What a Dihydroneopterin Aldolase Surface Asks of a Nanobody

The target here is a bacterial 7,8-dihydroneopterin aldolase, and the site on it poses a mixed chemical problem. Two stretches of helix and a short loop bring histidines, arginines, an acid and uncharged polar groups together with a few greasy side chains. A binder has to cover the greasy parts while still giving the polar groups partners. The binder is a nanobody, a single antibody domain that reaches its target mainly through three loops, CDR1, CDR2 and CDR3.

Nothing here was measured: the structures, the contacts and every statement about binding come from computation.

Target sequence: MTNSLTIVTVSEDVSSLHSNSTTRLRLNDLRVHGLHGVYEEERISGNEFSIDVELEGDFAIAIKTDAIEHSVDIDQVATLVCDINRHNQFHLIESFADAIGRSLLHRFPILSQVIVRVTKLTLVRLESVRSSTAEVTVRRP
Starting nanobody sequence: EVQLVESGGGVVQPGGSLRLSCVASRIIVGTYGTAWYRQTPGNQRDWLATIFQGGGTRYADSVKGRFTVSRDNAKNTVYLQMNSLRPEDTALYYCRDFPGGYWGQGTLVTVSS

Co-folded model of the target and the binder:
């Protein structure tokens, strides 16, 4: 008498094992000096910005494999943000944020949505305000 | 999809000149900054020059004074005028905008005697 062992073979699609989770990666407080602003003097001397990026996508394979090549390399995200900062002069921080979000979606097909916050830390003509922030959400069409 | 297409490369003797073109489709040149890069085999792409939305320019030290970036909005085109070319300027040349970010096939410049 004894052990009645039922061996249940669980045959699940790998994608279904990870279908119940949502993954977001964030790059927080990336500091850049950028030539962005409504006033020409700002586009000559620049302003200080803090950039936050939130990446949403399907990371199921990366989670299973624990391999960076199946995920989004945050160093590459930071490099792209810094390139956009270096090679553009935006008037509006929302334009700066939009450009970052669209570039990240284009660069990383795994992503479904990018949220970008650009905080302008140096407000030239409004001393009673510590900072201003634009937040832009970019999704695939 | 949106593409920036490079052209104007060729073979030139040292000291010579070439003008590269970067023609945009489905976007308006000047909406974003446009940057020129070059790449030699086995190496990373090197930044050369940028023209900003407002027309201001920046150059890498290696090309300052020899290369000039400009924009013609009527032709939806960004140019790279390359003067006083040297053998070390031999490379595949690319243009890029943001957020487009695509690397095209580039245009080959060969500087040899």
């Amino acid at each position: 008498m004894t052990n009645s062992l039922t061996i249940v073979t669980v045959s699940e699609d790998v994608s279904s094992l990870h279908s119940n989770s949502t993954t977001r990666l964030r790059l927080n407080d990336l500091r850049v000096h950028g030539l962005h602003g409504v006033y020409e003097e700002e586009r000559i001397s620049g302003n200080e910005f803090s950039i936050d990026v939130e990446l949403e996508g399907d990371f199921a394979i990366a989670i299973k494999t624990d391999a960076i090549e199946h995920s989004v390399d945050i160093d590459q995200v930071a490099t792209l943000v810094c390139d956009i900062n270096r090679h553009n002069q935006f008037h509006l921080i929302e334009s700066f944020a939009d450009a970052i979000g669209r570039s990240l979606l284009h660069r990383f097909p795994i992503l479904s949505q990018v949220i970008v916050r650009v905080t302008k830390l140096t407000l030239v003509r409004l001393e009673s305000v510590r900072s201003s922030t634009a937040e832009v959400t970019v999704r695939r069409p | 999809e949106v593409q920036l297409v490079e052209s104007g490369g060729g073979v030139v003797q040292p000291g010579g000149s070439l003008r590269l073109s970067c023609v945009a489709s489905r976007i308006i040149v000047g909406t974003y900054g446009t940057a020129w890069y070059r790449q030699t085999p086995g190496n990373q792409r090197d930044w050369l020059a940028t023209i900003f939305q407002g027309g201001g320019t920046r150059y890498a030290d290696s090309v300052k004074g020899r290369f000039t970036v400009s924009r013609d909005n009527a032709k939806n085109t960004v140019y790279l005028q390359m003067n006083s070319l040297r053998p070390e300027d031999t490379a595949l040349y690319y243009c890029r905008d943001f957020p487009g970010g695509y690397w095209g096939q580039g245009t080959l410049v060969t500087v040899s005697s």

Residues are numbered sequentially along each chain, not by an antibody scheme. On the target, the site comprises D83, I84, R86 and H87 in one helix, N88, Q89 and F90 in the loop after it, and A99, R102, S103 and H106 in another helix. In the starting nanobody, CDR1 and CDR2 lay mostly over H87 and the loop, while CDR3 reached across to both helices. Each design below was compared with the parent sequence, meaning the best one so far.

The first design carried one substitution, F52I. F52 sits in CDR2, where its ring lay against the target's H87, N88 and Q89. Versus the parent sequence, F52I was predicted to bind far worse, so F52 stayed. The modelling gave no dependable bound arrangement, and so no new contacts to describe. Isoleucine is greasy too, but it has no flat aromatic face, which may be what this patch rewards.

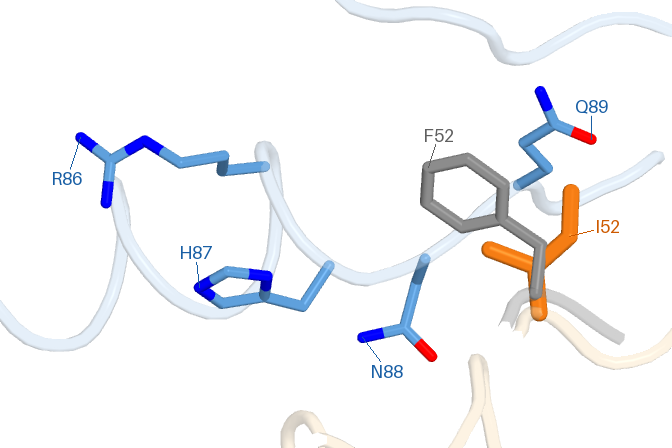
Close-up of F52I laid onto the earlier design's pose, with the old side chain in gray, the new one in orange and target residues R86, H87, N88 and Q89 in blue. Dashes in these pictures mark polar contacts in a single prediction; the description keeps to bonds found in a majority of the models.

The second design paired Y32G in CDR1 with Y102L in CDR3. Y32 had covered the target's F90 and A99, and Y102 had rested on H106. The complex between the target and this double variant was predicted to be far weaker than the parent's, and neither change was kept. No reliable pose emerged. Two aromatic rings were lost together, which may have left too little contact, but the pair cannot be split into separate effects.

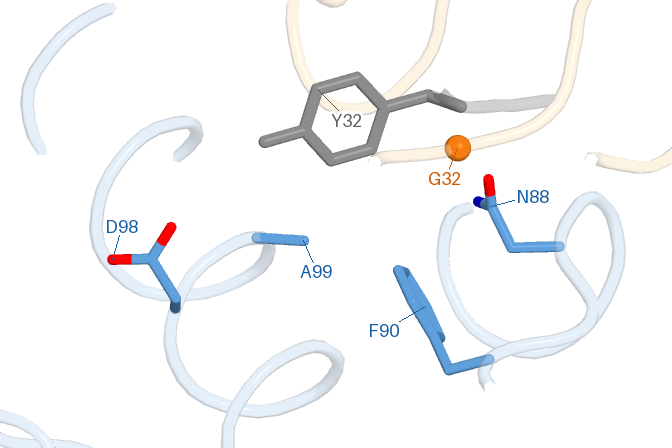
Close-up of Y32G, with target residues N88, F90, D98 and A99.

Next came G33T, also in CDR1. G33 has no side chain, and its backbone hydrogen-bonded to the target's N88. The binding of the G33T variant was predicted to be far weaker than that of the parent sequence, which remained unchanged. The bound structure could not be placed with any certainty. Threonine adds bulk where glycine had none, so crowding is a plausible cause.

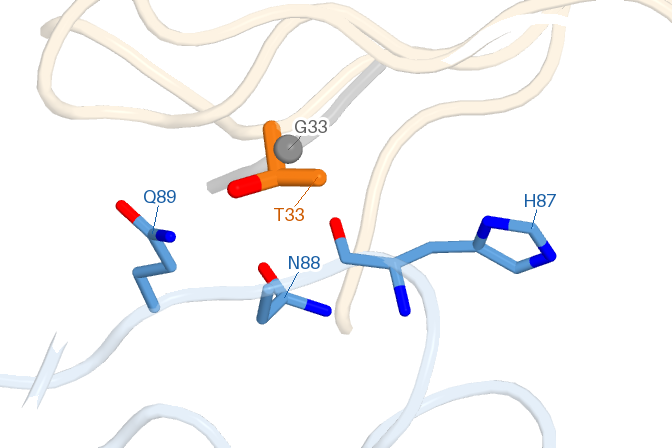
Close-up of G33T laid onto the earlier design's pose, with target residues H87, N88 and Q89.

The fourth design tested the same glycine with a much larger residue, G33R, together with R58S in CDR2. G33 again offered its backbone to N88, while R58 only grazed the target's L35. Versus the parent sequence, the pair was predicted to bind far worse, and both original residues were retained. Once more there was no trustworthy pose. Arginine's bulk at position 33 would fit the crowding idea, though R58S changed at the same time.

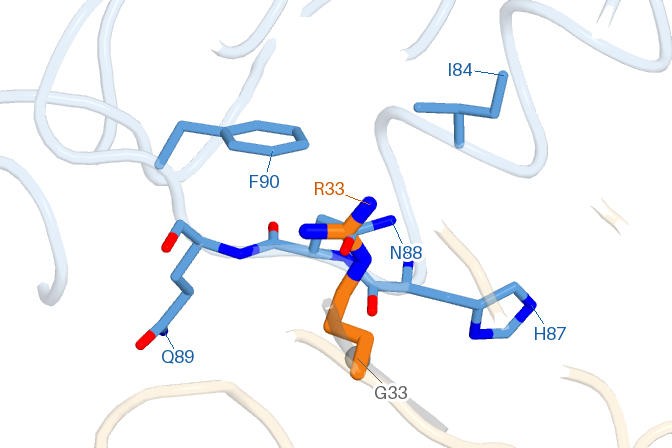
Close-up of G33R laid onto the earlier design's pose, with target residues I84, H87, N88, Q89 and F90.

The fifth design combined F52G in CDR2 with F98Y and G100Y in CDR3. F52 covered H87, N88 and Q89; F98 sat against D83, I84 and H87; and the backbone of G100 hydrogen-bonded to H106. The triple variant's complex was predicted to be far less tight than the parent's, and none of the three was adopted. The model did not settle on a bound arrangement. F52G removed a whole ring, a likely contributor, but the other two changes cannot be judged from this result.

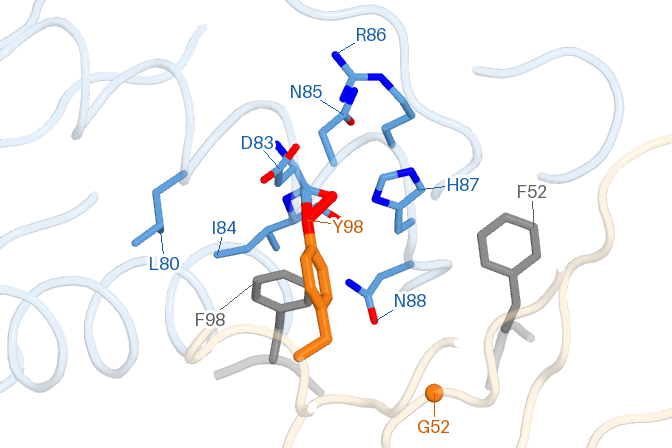
Close-up of F98Y and F52G, with target residues L80, D83, I84, N85, R86, H87 and N88.

The sixth design changed all three loops, with Y32T, T50N and F98T. Y32 touched F90 and A99, T50 packed against H87 and hydrogen-bonded to it, and F98 lay on D83, I84 and H87. The binding of this variant was predicted to be about on par with that of the parent sequence, which was kept. The binder shifted on the surface. T32 made no lasting contact, N50 hydrogen-bonded to the backbone of H87, and T98 packed on H87 and formed hydrogen bonds with both H87 and N88. P99 moved from A99 to N88 and F90, and the bonds from G33 to N88 and Y37 to H87 were lost. New polar contacts may have offset the lost aromatic ones.

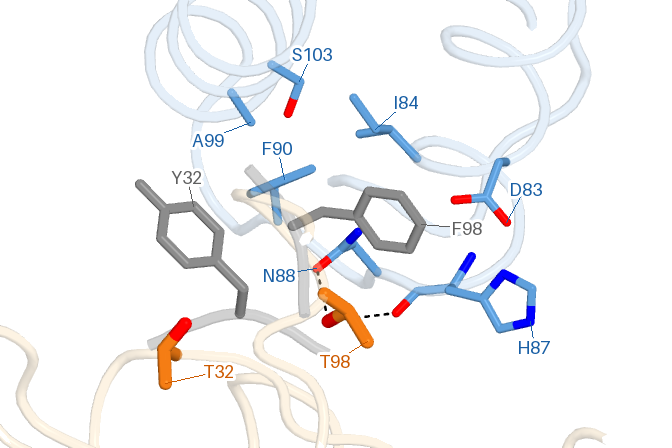
Close-up of F98T and Y32T, with target residues D83, I84, H87, N88, F90, A99 and S103.

Then came Y32F, Q53L and P99G. Y32 covered F90 and A99. Q53, in CDR2, packed on N88 and Q89 and hydrogen-bonded to N88 and to the backbone of Q89. P99, in CDR3, sat on A99, R102 and S103, with its backbone bonded to S103. Versus the parent sequence, this triple variant was predicted to bind far worse, and it was set aside. Its pose could not be resolved with confidence. Leucine cannot make the side-chain hydrogen bonds that glutamine made, which may have been part of the cost, but three changes were mixed here.

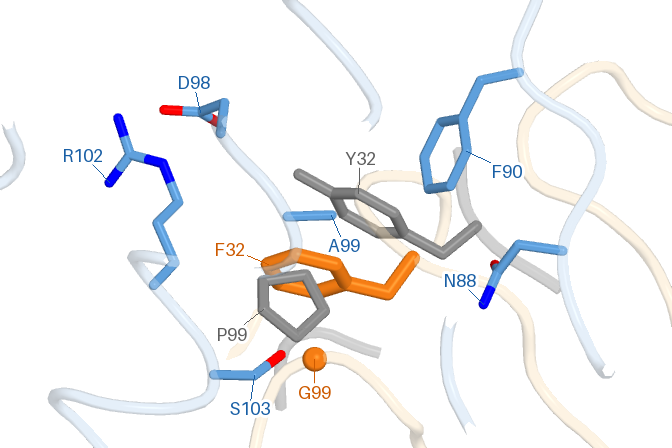
Close-up of Y32F and P99G, with target residues N88, F90, D98, A99, R102 and S103.

The eighth design carried R58N, G100Y and Y102T. R58 grazed L35, G100 used its backbone to bond with H106, and the ring of Y102 rested on H106. The complex with this variant was predicted to be tighter than the parent's, and all three substitutions were carried forward. Y100 now packed on H106, while N58 and T102 held no steady contact. P99 gained I84 as F98 let go of it. The aromatic contact with H106 had in effect passed from position 102 to position 100, which may suit the site, though the gain belongs to the set.

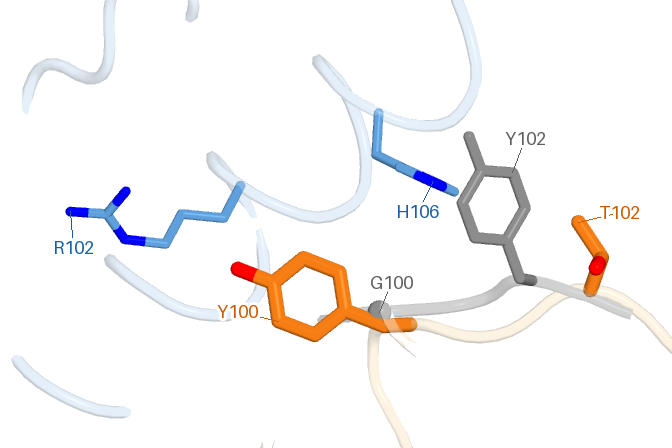
Close-up of G100Y and Y102T, with target residues R102 and H106.

In the new parent sequence, F52 still lay on H87, N88 and Q89, and the next design replaced it with an acid, F52D. The binding of the F52D variant was predicted to be far weaker than the parent's, so F52 stayed again. No credible pose was found. Aspartate is small and charged, and it probably could not replace the ring's broad contact.

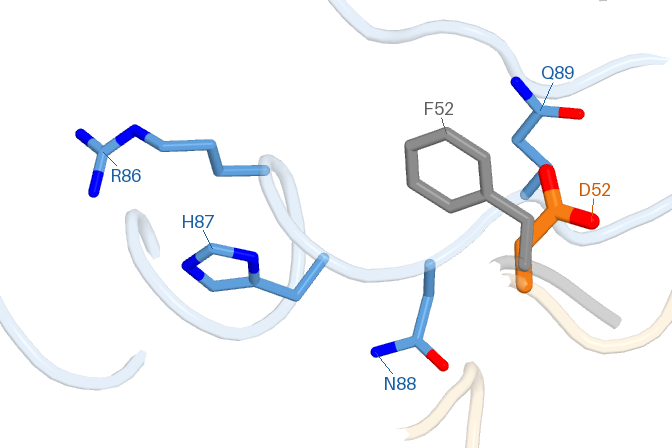
Close-up of F52D laid onto the earlier design's pose, with target residues R86, H87, N88 and Q89.

The next design made three changes, Y32L, F52L and Q53N. Y32 now touched F90, F52 held its usual three residues, and Q53 kept its contacts with N88 and Q89. Versus the parent sequence, the triple variant was predicted to bind far worse, and it was dropped. The binder took up a different pose, in which L32 sat on A99 and R102 while L52 and N53 had no steady contact. The contacts CDR2 had made with the loop were gone, which plausibly explains much of the drop, but not which change caused it.

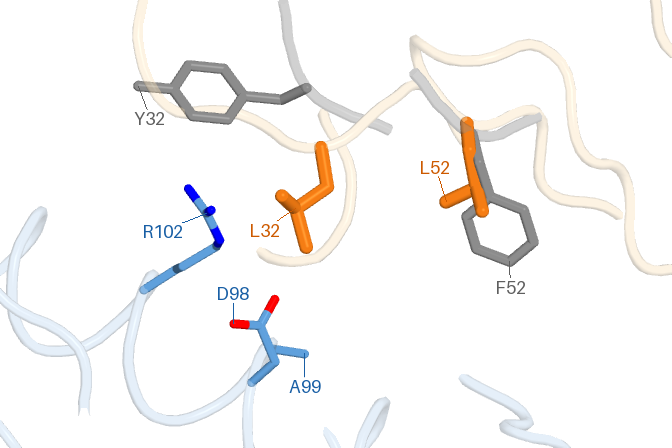
Close-up of Y32L and F52L, with the old binder laid onto the new pose and target residues D98, A99 and R102.

A single CDR3 substitution followed, P99L. P99 packed on I84, A99 and S103, and its backbone hydrogen-bonded to S103. The complex between the target and the P99L variant was predicted to be tighter than the parent's, and L99 joined the parent sequence. L99 packed on A99 and R102 and kept the backbone bond to S103. F98 gained a backbone bond to N88, and Y100 reached S103. Leucine's longer, flexible greasy side chain may fill this spot better than proline's ring.

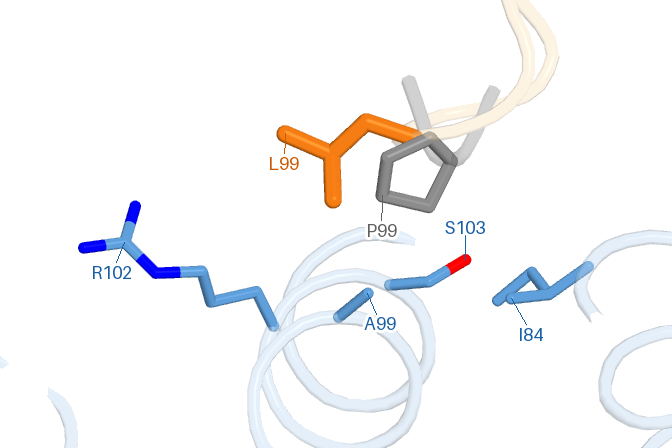
Close-up of P99L, with target residues I84, A99, R102 and S103.

The following design changed two CDR1 neighbors, G30S and T31D, neither of which had a steady contact with the target. The binding of this variant was predicted to be stronger than that of the parent sequence, and both substitutions were kept. S30 and D31 did not touch the target steadily either, so the contacts leave the gain unexplained.

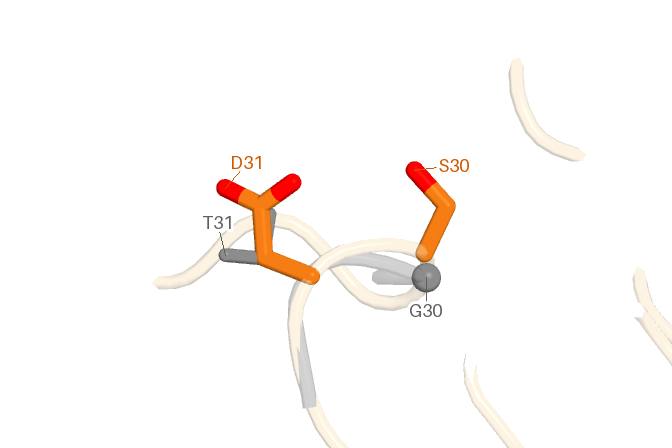
Close-up of G30S and T31D, with no target residue near enough to be drawn.

The next design tested Q53T with L99N. Q53 held N88 and Q89, while L99 packed on A99 and R102 and bonded to S103 through its backbone. Versus the parent sequence, the pair was predicted to bind far worse, and neither was adopted. T53 only skimmed Q89. N99 hydrogen-bonded to R102 and kept the backbone bond to S103, but Y100 lost S103. One new polar contact seemingly did not make up for the lost packing and the lost glutamine bonds.

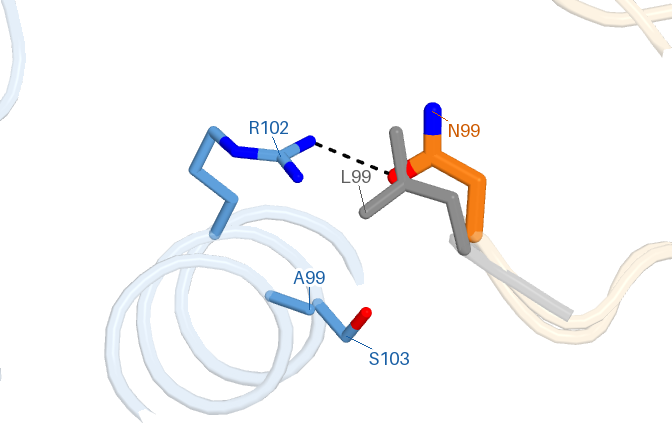
Close-up of L99N, with target residues A99, R102 and S103.

F52T and L99M came next. F52 covered H87, N88 and Q89, and L99 covered A99 and R102. The complex with this variant was predicted to be far weaker than the parent's, which was left as it was. T52 kept N88 and Q89 but lost H87. M99 kept R102 and the backbone bond to S103 but lost A99, and Y100 let go of R102 and S103. Less greasy and aromatic contact overall is the likeliest reading.

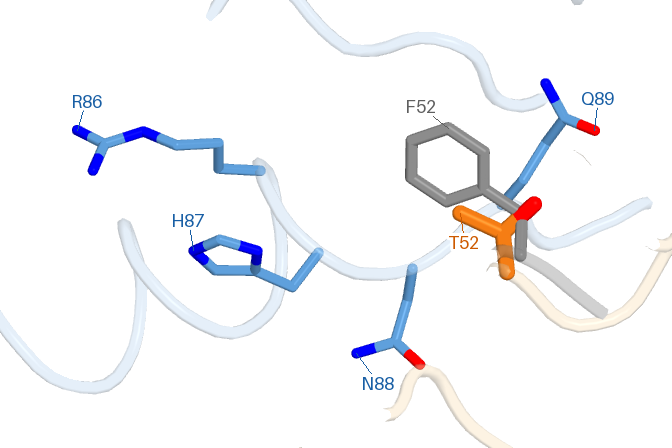
Close-up of F52T, with target residues R86, H87, N88 and Q89.

The design after that joined Y32W to F98I. By now Y32 packed on F90 and hydrogen-bonded to R102, and F98 packed on D83 and H87, with its backbone bonded to N88. The binding of the double variant was predicted to be far weaker than that of the parent sequence, and both old residues stayed. No pose could be relied on. Tryptophan is bulkier than tyrosine and isoleucine lacks a ring, so either change might have hurt.

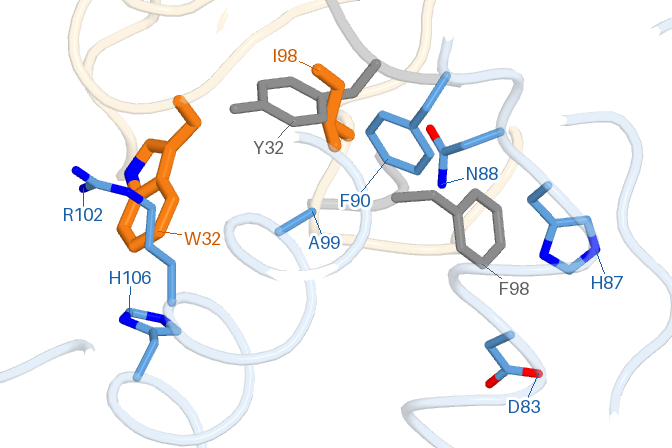
Close-up of F98I and Y32W, with target residues D83, H87, N88, F90, A99, R102 and H106.

The last design rewrote the tip of CDR3 with F98L, L99H and Y100T. F98 held D83 and H87, L99 held A99 and R102, and Y100 packed on R102, S103 and H106. Versus the parent sequence, this variant was predicted to bind far worse, and none of it was kept. Its bound arrangement stayed uncertain. Two aromatic rings and a well-packed leucine went at once, probably too much to lose together.

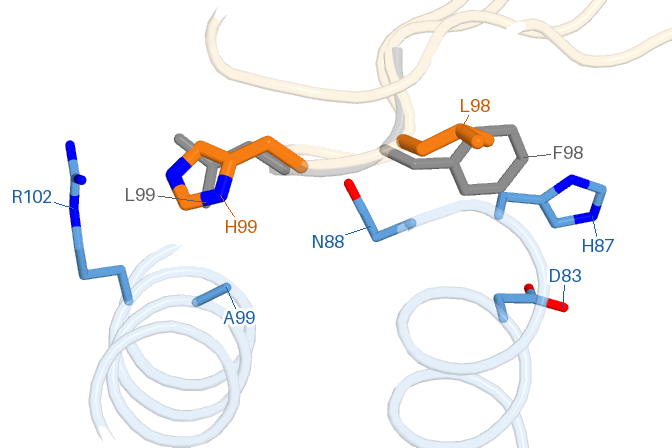
Close-up of F98L and L99H laid onto the earlier design's pose, with target residues D83, H87, N88, A99 and R102.

The best design was therefore the parent sequence that stood after G30S and T31D, which also carries R58N, P99L, G100Y and Y102T. Its predicted binding was far stronger than that of the starting nanobody.

Final nanobody sequence: EVQLVESGGGVVQPGGSLRLSCVASRIIVSDYGTAWYRQTPGNQRDWLATIFQGGGTNYADSVKGRFTVSRDNAKNTVYLQMNSLRPEDTALYYCRDFLYGTWGQGTLVTVSS

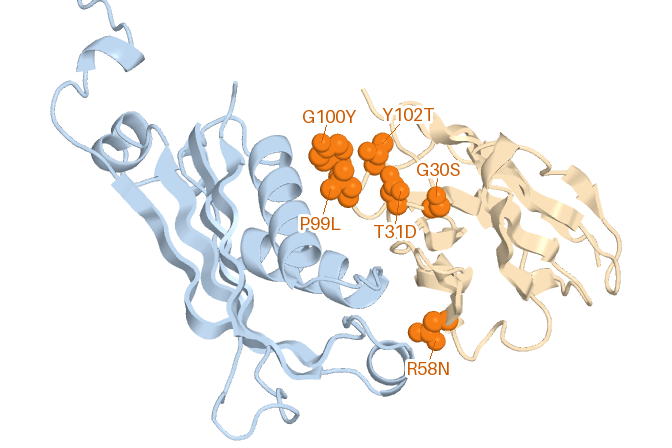
The whole final complex, with the target in pale blue, the binder in pale orange and the side chains that differ from the start as orange spheres.

Taken together, the predictions favor a binder that lays an aromatic ring over H87 and the N88–Q89 loop. Position 52 is the clearest case: phenylalanine was preferred over isoleucine and aspartate in single changes, and every mixed design that replaced it was also predicted to bind far worse. Position 33 favors glycine, whose backbone meets N88; threonine alone was costly. At position 53, glutamine suits the polar loop, though each replacement came with other changes.

In CDR3, position 99 favors leucine against A99 and R102. It beat proline directly, while asparagine, methionine and histidine were tried only in company. Tyrosine at 100 goes with contact to R102, S103 and H106, but it appeared in one weak combination as well as the improved one. Phenylalanine at 98 looks useful beside D83 and H87, yet a mixed design with threonine there held level, so the need is less certain. The same caution applies to tyrosine at 32, which meets F90 and R102. R96, never changed, formed a salt bridge with D83 in the final complex and is worth keeping.

What to avoid, on these predictions, is trading the ring at 52 for something smaller or charged, or adding a side chain at 33. The help from S30 and D31 is a reminder that some predicted gains have no visible contact behind them.